Designing an antibody against a DUF3343 domain protein

How can an antibody cover a greasy patch while accommodating the charges beside it? This site on a DUF3343 domain-containing protein from Atopobiaceae sets leucines and a proline next to a helix bearing both arginines and a glutamate. The binder is an antibody Fv. Its structures, and whether each change strengthens, weakens or preserves binding, are computed rather than measured.

Target: MGLATYVATFFSHFGAIKTRGLLREAGIDATLMPVPRALSSSCGTCLRYQARSAAPLGQDQMGEVEQIAEERDGAYAIVWGAEE

Starting design: VH: QVQLVESGGGVVRPGRSLRLSCAASGFTSEFSKTNWVRQAPGKGLEWVAYINDNKDRKYYRDSVKGRFTISRDDSKNTLYLQMNSLRTEDTAVYYCARTALVVDSVTNGLVIQRVWGLGTTVTVSS VL: DIVMTQSPLSLSVTPGEPASISCRSSQSLTDDDGDSDVDWYLQKPGHSPQLLIYLASNRASGVPDRFSGSGSGTEYTLKISRVEAEDVGVYYCMQSLQNPRTFGQGTKLEIK

Backbone model:
Amino acid sequence: MGLATYVATFFSHFGAIKTRGLLREAGIDATLMPVPRALSSSCGTCLRYQARSAAPLGQDQMGEVEQIAEERDGAYAIVWGAEE
Amino acid sequence: QVQLVESGGGVVRPGRSLRLSCAASGFTSEFSKTNWVRQAPGKGLEWVAYINDNKDRKYYRDSVKGRFTISRDDSKNTLYLQMNSLRTEDTAVYYCARTALVVDSVTNGLVIQRVWGLGTTVTVSS
Amino acid sequence: DIVMTQSPLSLSVTPGEPASISCRSSQSLTDDDGDSDVDWYLQKPGHSPQLLIYLASNRASGVPDRFSGSGSGTEYTLKISRVEAEDVGVYYCMQSLQNPRTFGQGTKLEIK
């Protein structure tokens, strides 16, 4: 298995919605939710999903995905961030 | 570059079984799902089944439920379609088709990649 | 089951001219994200199908920009702005909103 929980933040609400659609097409169910207080984000919307790694979302250089955190026991550790 | 190869097709009598394989080469995205789609001679496309990346989610068309089982062997990067109690209506070319979320090497953005195999022919006749 | 109805079922086009294929669904294909869960495929003679458009309007990688998709609700359209000889084949729409996934009957495109 090796599934971990990730939270991806986005530069815009549109980016979050677009990315959830792509994830759905690829068989990954992602939950759209408010960004947790512990994370800083350009918009207030994030996606929570389970995967074995942050890639390929952690390789999106087109600027849709802002950062990705791994969620463990209610805490968040940043594992990827887009360069601006 | 990425290629899917189906195998295991053949000619069998009604009531028999076949196992189709779908082997992937050069394909590594974990954000993926695989469909089986069939095409009877001279007919259109018909969806059969799929399995998503977490392999816990398998879906079948009603006409094959209970007879067909999709499974995955991650060590061989291969998916299987076990087809039991075959009927003449199951005669078709069977394709596997994988959908994956990847980063496009040209645009560096997230895109959907879809790859279809060449197909394997199943003929069920008395 | 969601029925996908294509029209026309056959189309003969002069090279360089536009073509339009429509697909009507028996119910709305809009999902919870507001996306329309419709794919368009081309099956060239003797080949396996290839994806042209996903989510009603997104062009797949490597697909020429003369292909475009549009529509919402129960009505969807694939347009080819300038038909070329390589566009010959059978076009299918497919819904992926719910299982079983279902295809239209196909539209055969030929060159005059």

Numbering is sequential along each chain, not by antibody convention. Binder residues are marked heavy or light; all others belong to the target. Each trial modifies the baseline, the best design so far.

Problem: Heavy G109, in CDR-H3, only grazes D60 and M62. True or false: heavy G109→R would cost some binding.

Solution: False; predicted binding is retained, and the baseline stays. Arginine also only grazes those residues, apparently gaining little from the nearby acid.

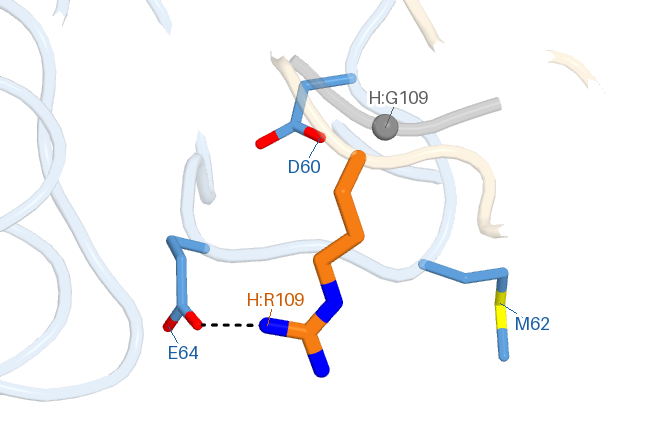
Heavy G109→R near D60, M62 and E64, with the old residue gray, the new one orange and the target's residues blue. The close-ups each come from a single predicted structure, whose polar contacts are dashed; the text follows the consensus of the predictions, so the two can differ.

Problem: Heavy F31, in CDR-H1, nestles among L23, I28, Y49, A51, A55, P56 and L57, while light D39 faces the like-charged E25. Would heavy F31→V with light D39→K hurt the binder's grip?

Solution: No, binding is expected to hold steady, and neither is kept. Valine reaches only A26, I28 and P56. Lysine forms a salt bridge with E25, but heavy R114 loses its own, so gains and losses may cancel.

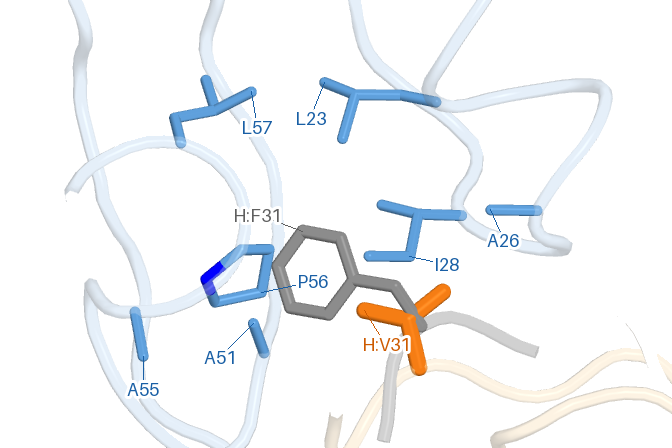
Heavy F31→V amid target residues including L23, A26, I28 and P56.

Problem: Heavy I112, in CDR-H3, rests against L22 and E25. Would you expect heavy I112→W to destabilise the complex?

Solution: Yes, the predicted loss is large, and isoleucine stays. No reliable binding arrangement emerges; tryptophan may be too bulky to fit against the helix.

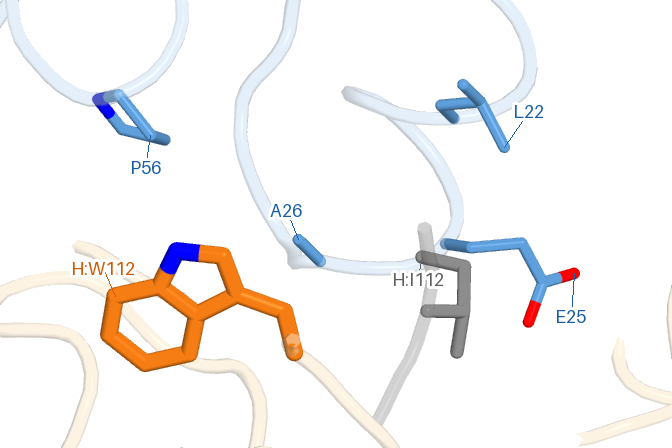
Heavy I112→W near L22, E25, A26 and P56, with the variant overlaid on the earlier design's pose.

Problem: Heavy L101, in the same loop, contacts the nonpolar L22, L23 and P56. Does heavy L101→Y reduce binding?

Solution: Yes, predicted binding falls sharply, so leucine remains. The variant cannot be placed with confidence. Tyrosine probably crowds the patch or buries its hydroxyl without a partner.

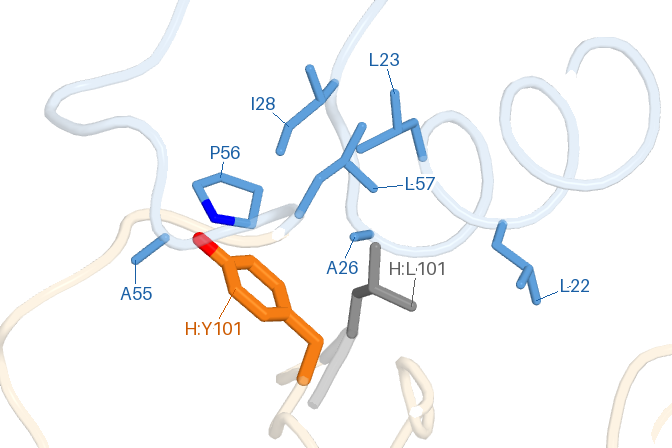
Heavy L101→Y with target residues including L22, L23 and P56.

Problem: Heavy D53, in CDR-H2, forms a salt bridge with R52, and heavy N108 makes backbone hydrogen bonds with Q61 and M62. If you don't mind my asking, does heavy D53→S with heavy N108→G loosen the hold?

Solution: No, the modelled hold becomes firmer, and both enter the baseline. Serine lies against G27 and I28 and bonds backbone to backbone with G27, while glycine keeps the Q61 bond. A closer fit may outweigh the lost salt bridge and hydrogen bonds, but neither substitution can be credited alone.

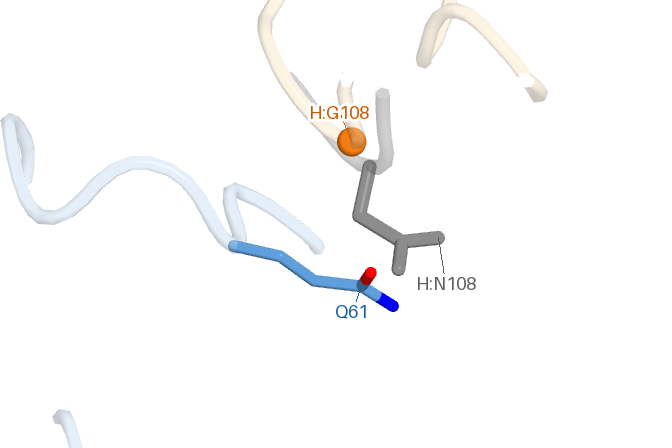
Heavy N108→G beside Q61.

Problem: Heavy I112 still leans on L22 and E25. Excuse the basic question, but what does heavy I112→E do to affinity?

Solution: It greatly reduces predicted affinity and is dropped. No dependable pose is found. Glutamate plausibly sacrifices nonpolar contact with L22 while repelling E25.

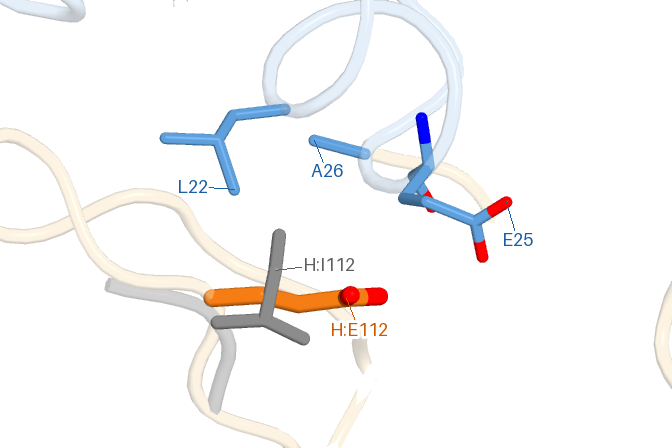
Heavy I112→E near L22, E25 and A26.

Problem: Heavy S32 shares a backbone hydrogen bond with A26. True or false: heavy S32→N would give up some binding.

Solution: False; computed binding is about the same, and the baseline stands. Asparagine merely brushes A26, but heavy E30 regains a hydrogen bond to target S53, perhaps compensating.

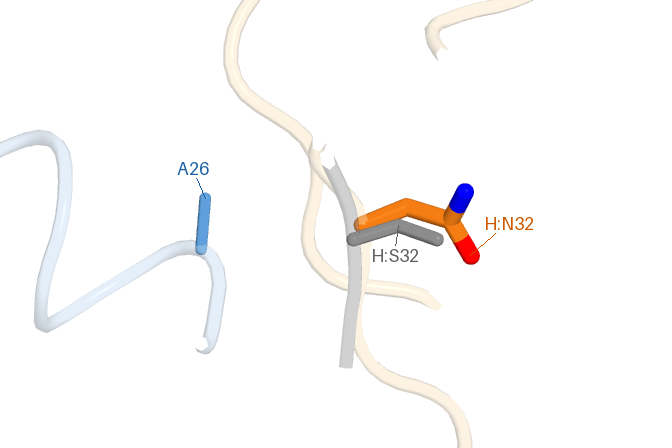
Heavy S32→N beside A26.

Problem: Heavy T99, at the base of CDR-H3, skims E25 and A26. Would heavy T99→L hurt the grip?

Solution: Yes, it is predicted to weaken binding and is discarded. Leucine hardly reaches E25, and heavy S53 loses its backbone bond with G27. The extra bulk may shift the neighbouring loops.

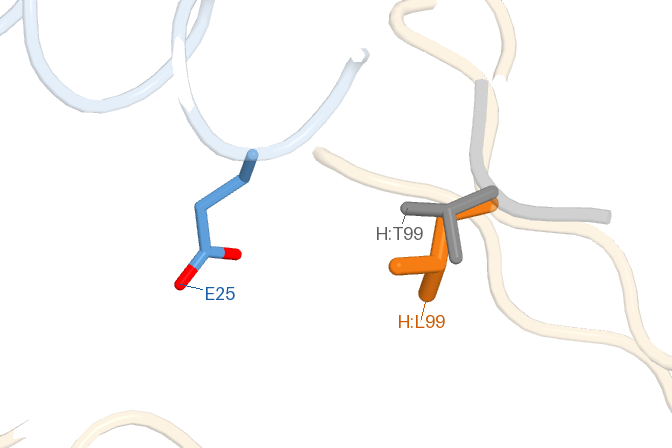
Heavy T99→L beside E25.

Problem: Heavy K33 lies across E25, A26 and G27, hydrogen-bonding to the backbones of E25 and A26. Would you expect heavy K33→A to destabilise the complex?

Solution: No, the modelled complex is stabilised, and alanine joins the baseline. It keeps only the A26 backbone bond, while heavy T99 settles against E25 and light D33 against I17. Removing a long, flexible side chain may let the helix seat better.

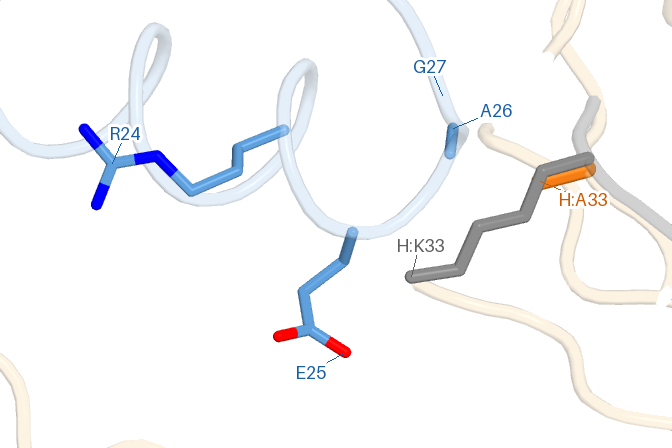
Heavy K33→A with R24, E25, A26 and G27.

Problem: Heavy N52, in CDR-H2, touches G27, and heavy I112 meets L22 and E25. Does heavy N52→L with heavy I112→Y reduce binding?

Solution: Yes, computed binding drops steeply, and neither is kept. The pose becomes uncertain. Earlier trials make the loss of heavy I112 the likelier cause, though the leucine may contribute.

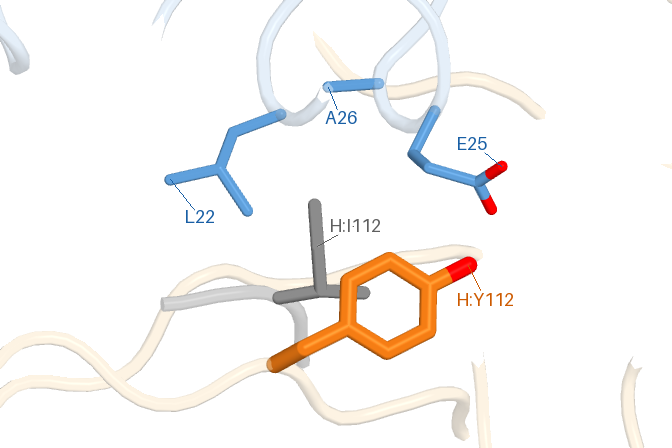
Heavy I112→Y near L22, E25 and A26, with the variant overlaid on the earlier design's pose.

Problem: Heavy S29, in CDR-H1, makes glancing contact with P56. May I ask whether heavy S29→I loosens the hold?

Solution: Yes, the predicted hold is reduced, so serine stays. Isoleucine finds no lasting contact, heavy F31 loses L23, I28 and Y49, and heavy D56 approaches the like-charged D29. The harm seems indirect, through a shifted pose.

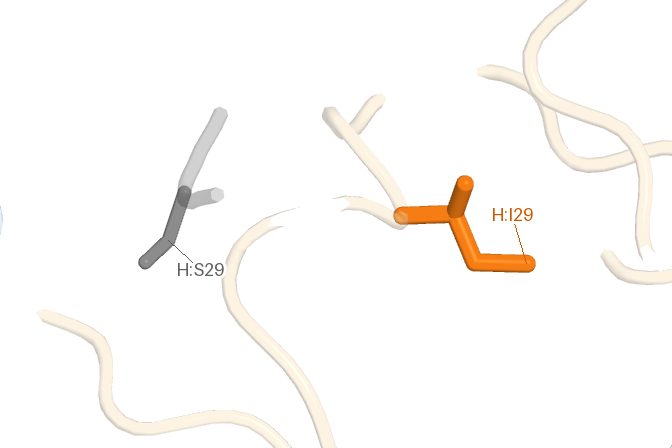
Heavy S29→I, with the old binder overlaid on the new pose and no target residue near enough to draw.

Problem: Light D32, in CDR-L1, scarcely reaches R24. Forgive a simple question, but what does light D32→E do to affinity?

Solution: It leaves predicted affinity about the same and is not adopted. The longer acid forms salt bridges with R20 and R24, but these may only repay the cost of shedding water and immobilising side chains.

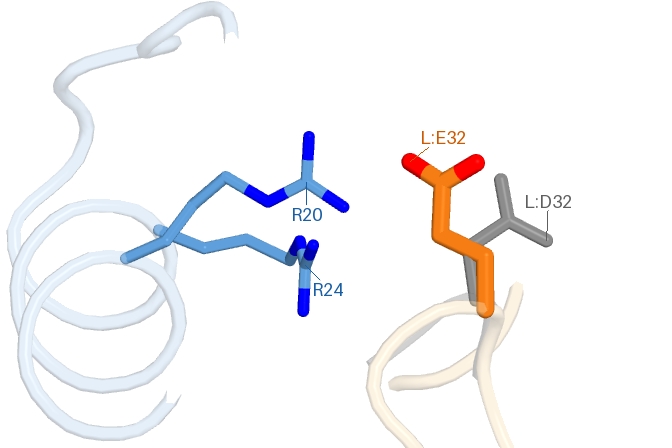
Light D32→E with R20 and R24.

Problem: Light D33 touches I17 and R20 and forms salt bridges with R20 and R24. True or false: light D33→I would cost some binding.

Solution: False; modelled binding is retained, and the baseline is unchanged. Isoleucine rests on R20, while light D32 pairs with R20 and light D37 with R24. Neighbouring acids appear to cover for the missing one.

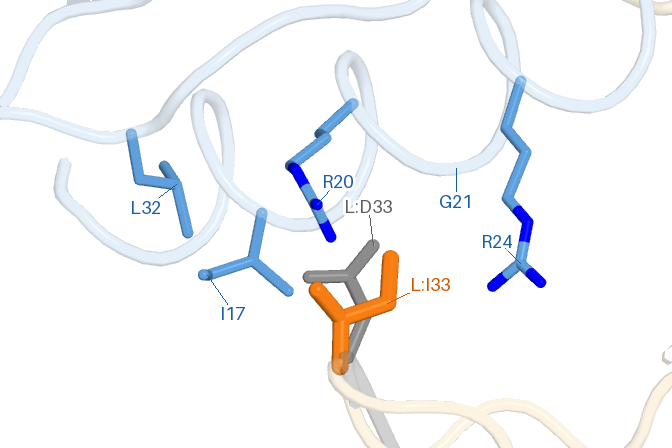
Light D33→I with target residues including I17, R20 and R24.

Problem: Light D33 pairs with R20 and R24, while light D37 sits near the like-charged E25. Would light D33→Y with light D37→W hurt the grip?

Solution: No, binding is expected to stay level, and neither is carried forward. Tyrosine contacts I17, R20 and L32, and tryptophan covers G21, R24 and E25. This packing may offset lost salt bridges, including heavy R57 with D29 and heavy D74 with R52.

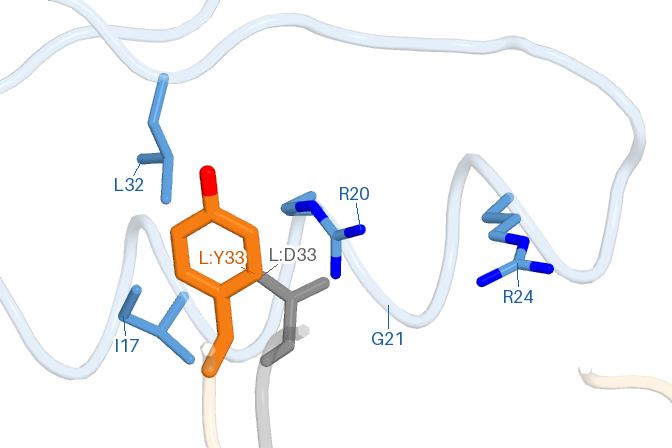
Light D33→Y with I17, R20, G21, R24 and L32.

Problem: Heavy F31 spans a broad patch including L23, I28, Y49 and P56. Would you expect heavy F31→I to destabilise the complex?

Solution: No, predicted stability stays about the same, and phenylalanine remains. Isoleucine keeps only L23 and P56. The contacts do not explain why losing so much packing costs so little.

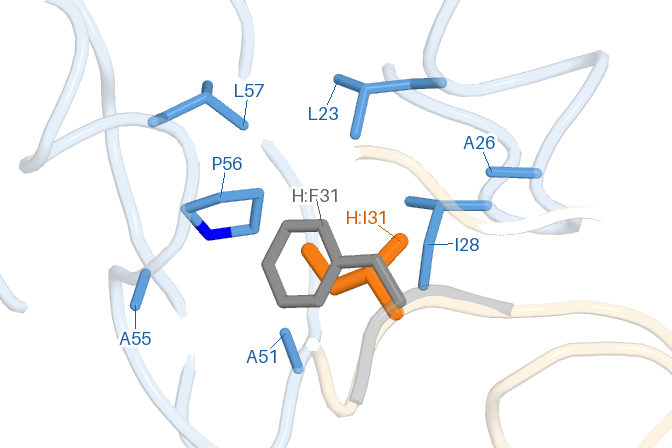
Heavy F31→I amid target residues including L23, I28 and P56.

Problem: Heavy N54, in CDR-H2, touches target L3 and bonds to the Q50 backbone, while light D33 engages I17, R20 and R24. Does heavy N54→H with light D33→M reduce binding?

Solution: Yes, predicted binding falls, and both are dropped. Histidine keeps the old contacts and adds I28; methionine touches I17 and R20 without salt bridges. Since other replacements of light D33 are tolerated, suspicion falls on histidine, but it is not tested alone and the contacts show no clear cause.

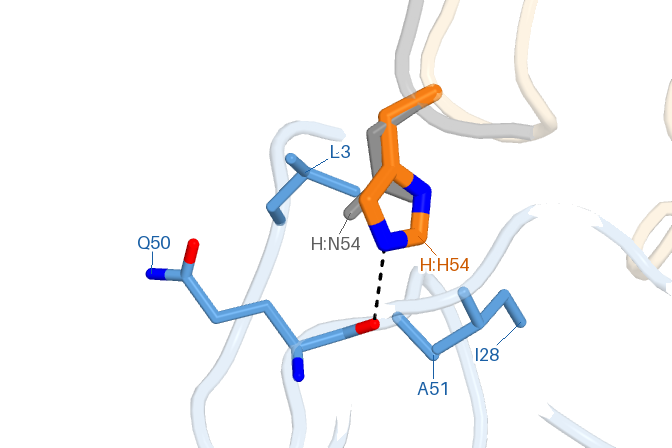
Heavy N54→H with target residues L3, I28, Q50 and A51.

Problem: Heavy S32 holds A26 through its backbone. I hope you don't mind my asking, but does heavy S32→H weaken the binder's hold?

Solution: No, the computed hold is essentially unaffected, and serine stays. Histidine preserves the backbone bond, suggesting that the side chain matters little here.

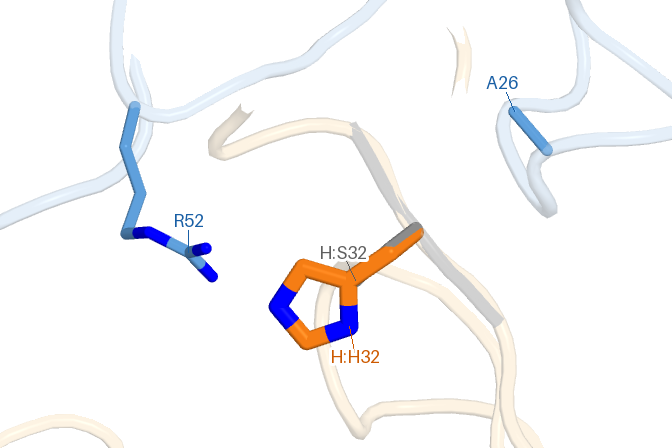
Heavy S32→H with A26 and R52.

The best design overall carries heavy K33→A, heavy D53→S and heavy N108→G. It is predicted to bind far better than the start, with a confidently modelled interface.

Final design: VH: QVQLVESGGGVVRPGRSLRLSCAASGFTSEFSATNWVRQAPGKGLEWVAYINSNKDRKYYRDSVKGRFTISRDDSKNTLYLQMNSLRTEDTAVYYCARTALVVDSVTGGLVIQRVWGLGTTVTVSS VL: DIVMTQSPLSLSVTPGEPASISCRSSQSLTDDDGDSDVDWYLQKPGHSPQLLIYLASNRASGVPDRFSGSGSGTEYTLKISRVEAEDVGVYYCMQSLQNPRTFGQGTKLEIK

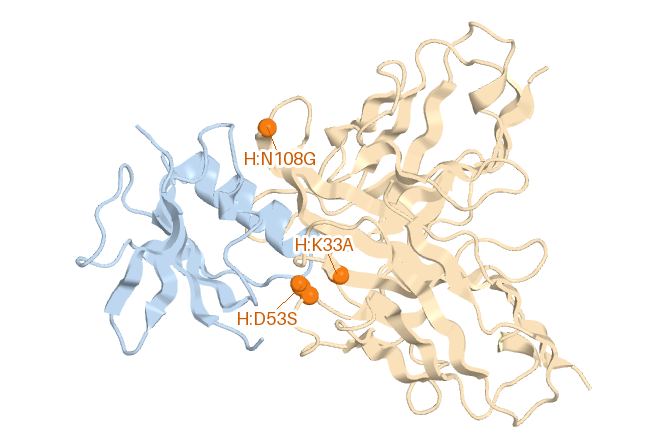
The whole final complex, with the target pale blue, the binder pale orange and side chains that differ from the start as orange spheres.

The predictions favor medium-sized aliphatic side chains in CDR-H3: heavy L101 against L22, L23 and P56, and heavy I112 against L22 and E25. Heavy F31 covers the adjoining nonpolar patch, although isoleucine serves about as well. Around A26 and G27, they favor small residues that make backbone hydrogen bonds: heavy A33, and heavy S53 as tested together with heavy G108. The CDR-L1 acids complement R20 and R24, but light D33 is replaceable, and extra salt bridges bring no predicted gain.

The changes to avoid, by these predictions, are large aromatics at heavy 101 or 112, an acid at heavy 112, and bulkier hydrophobic residues at heavy 29 or 99, where even a side chain that hardly meets the target appears able to disturb contacts elsewhere.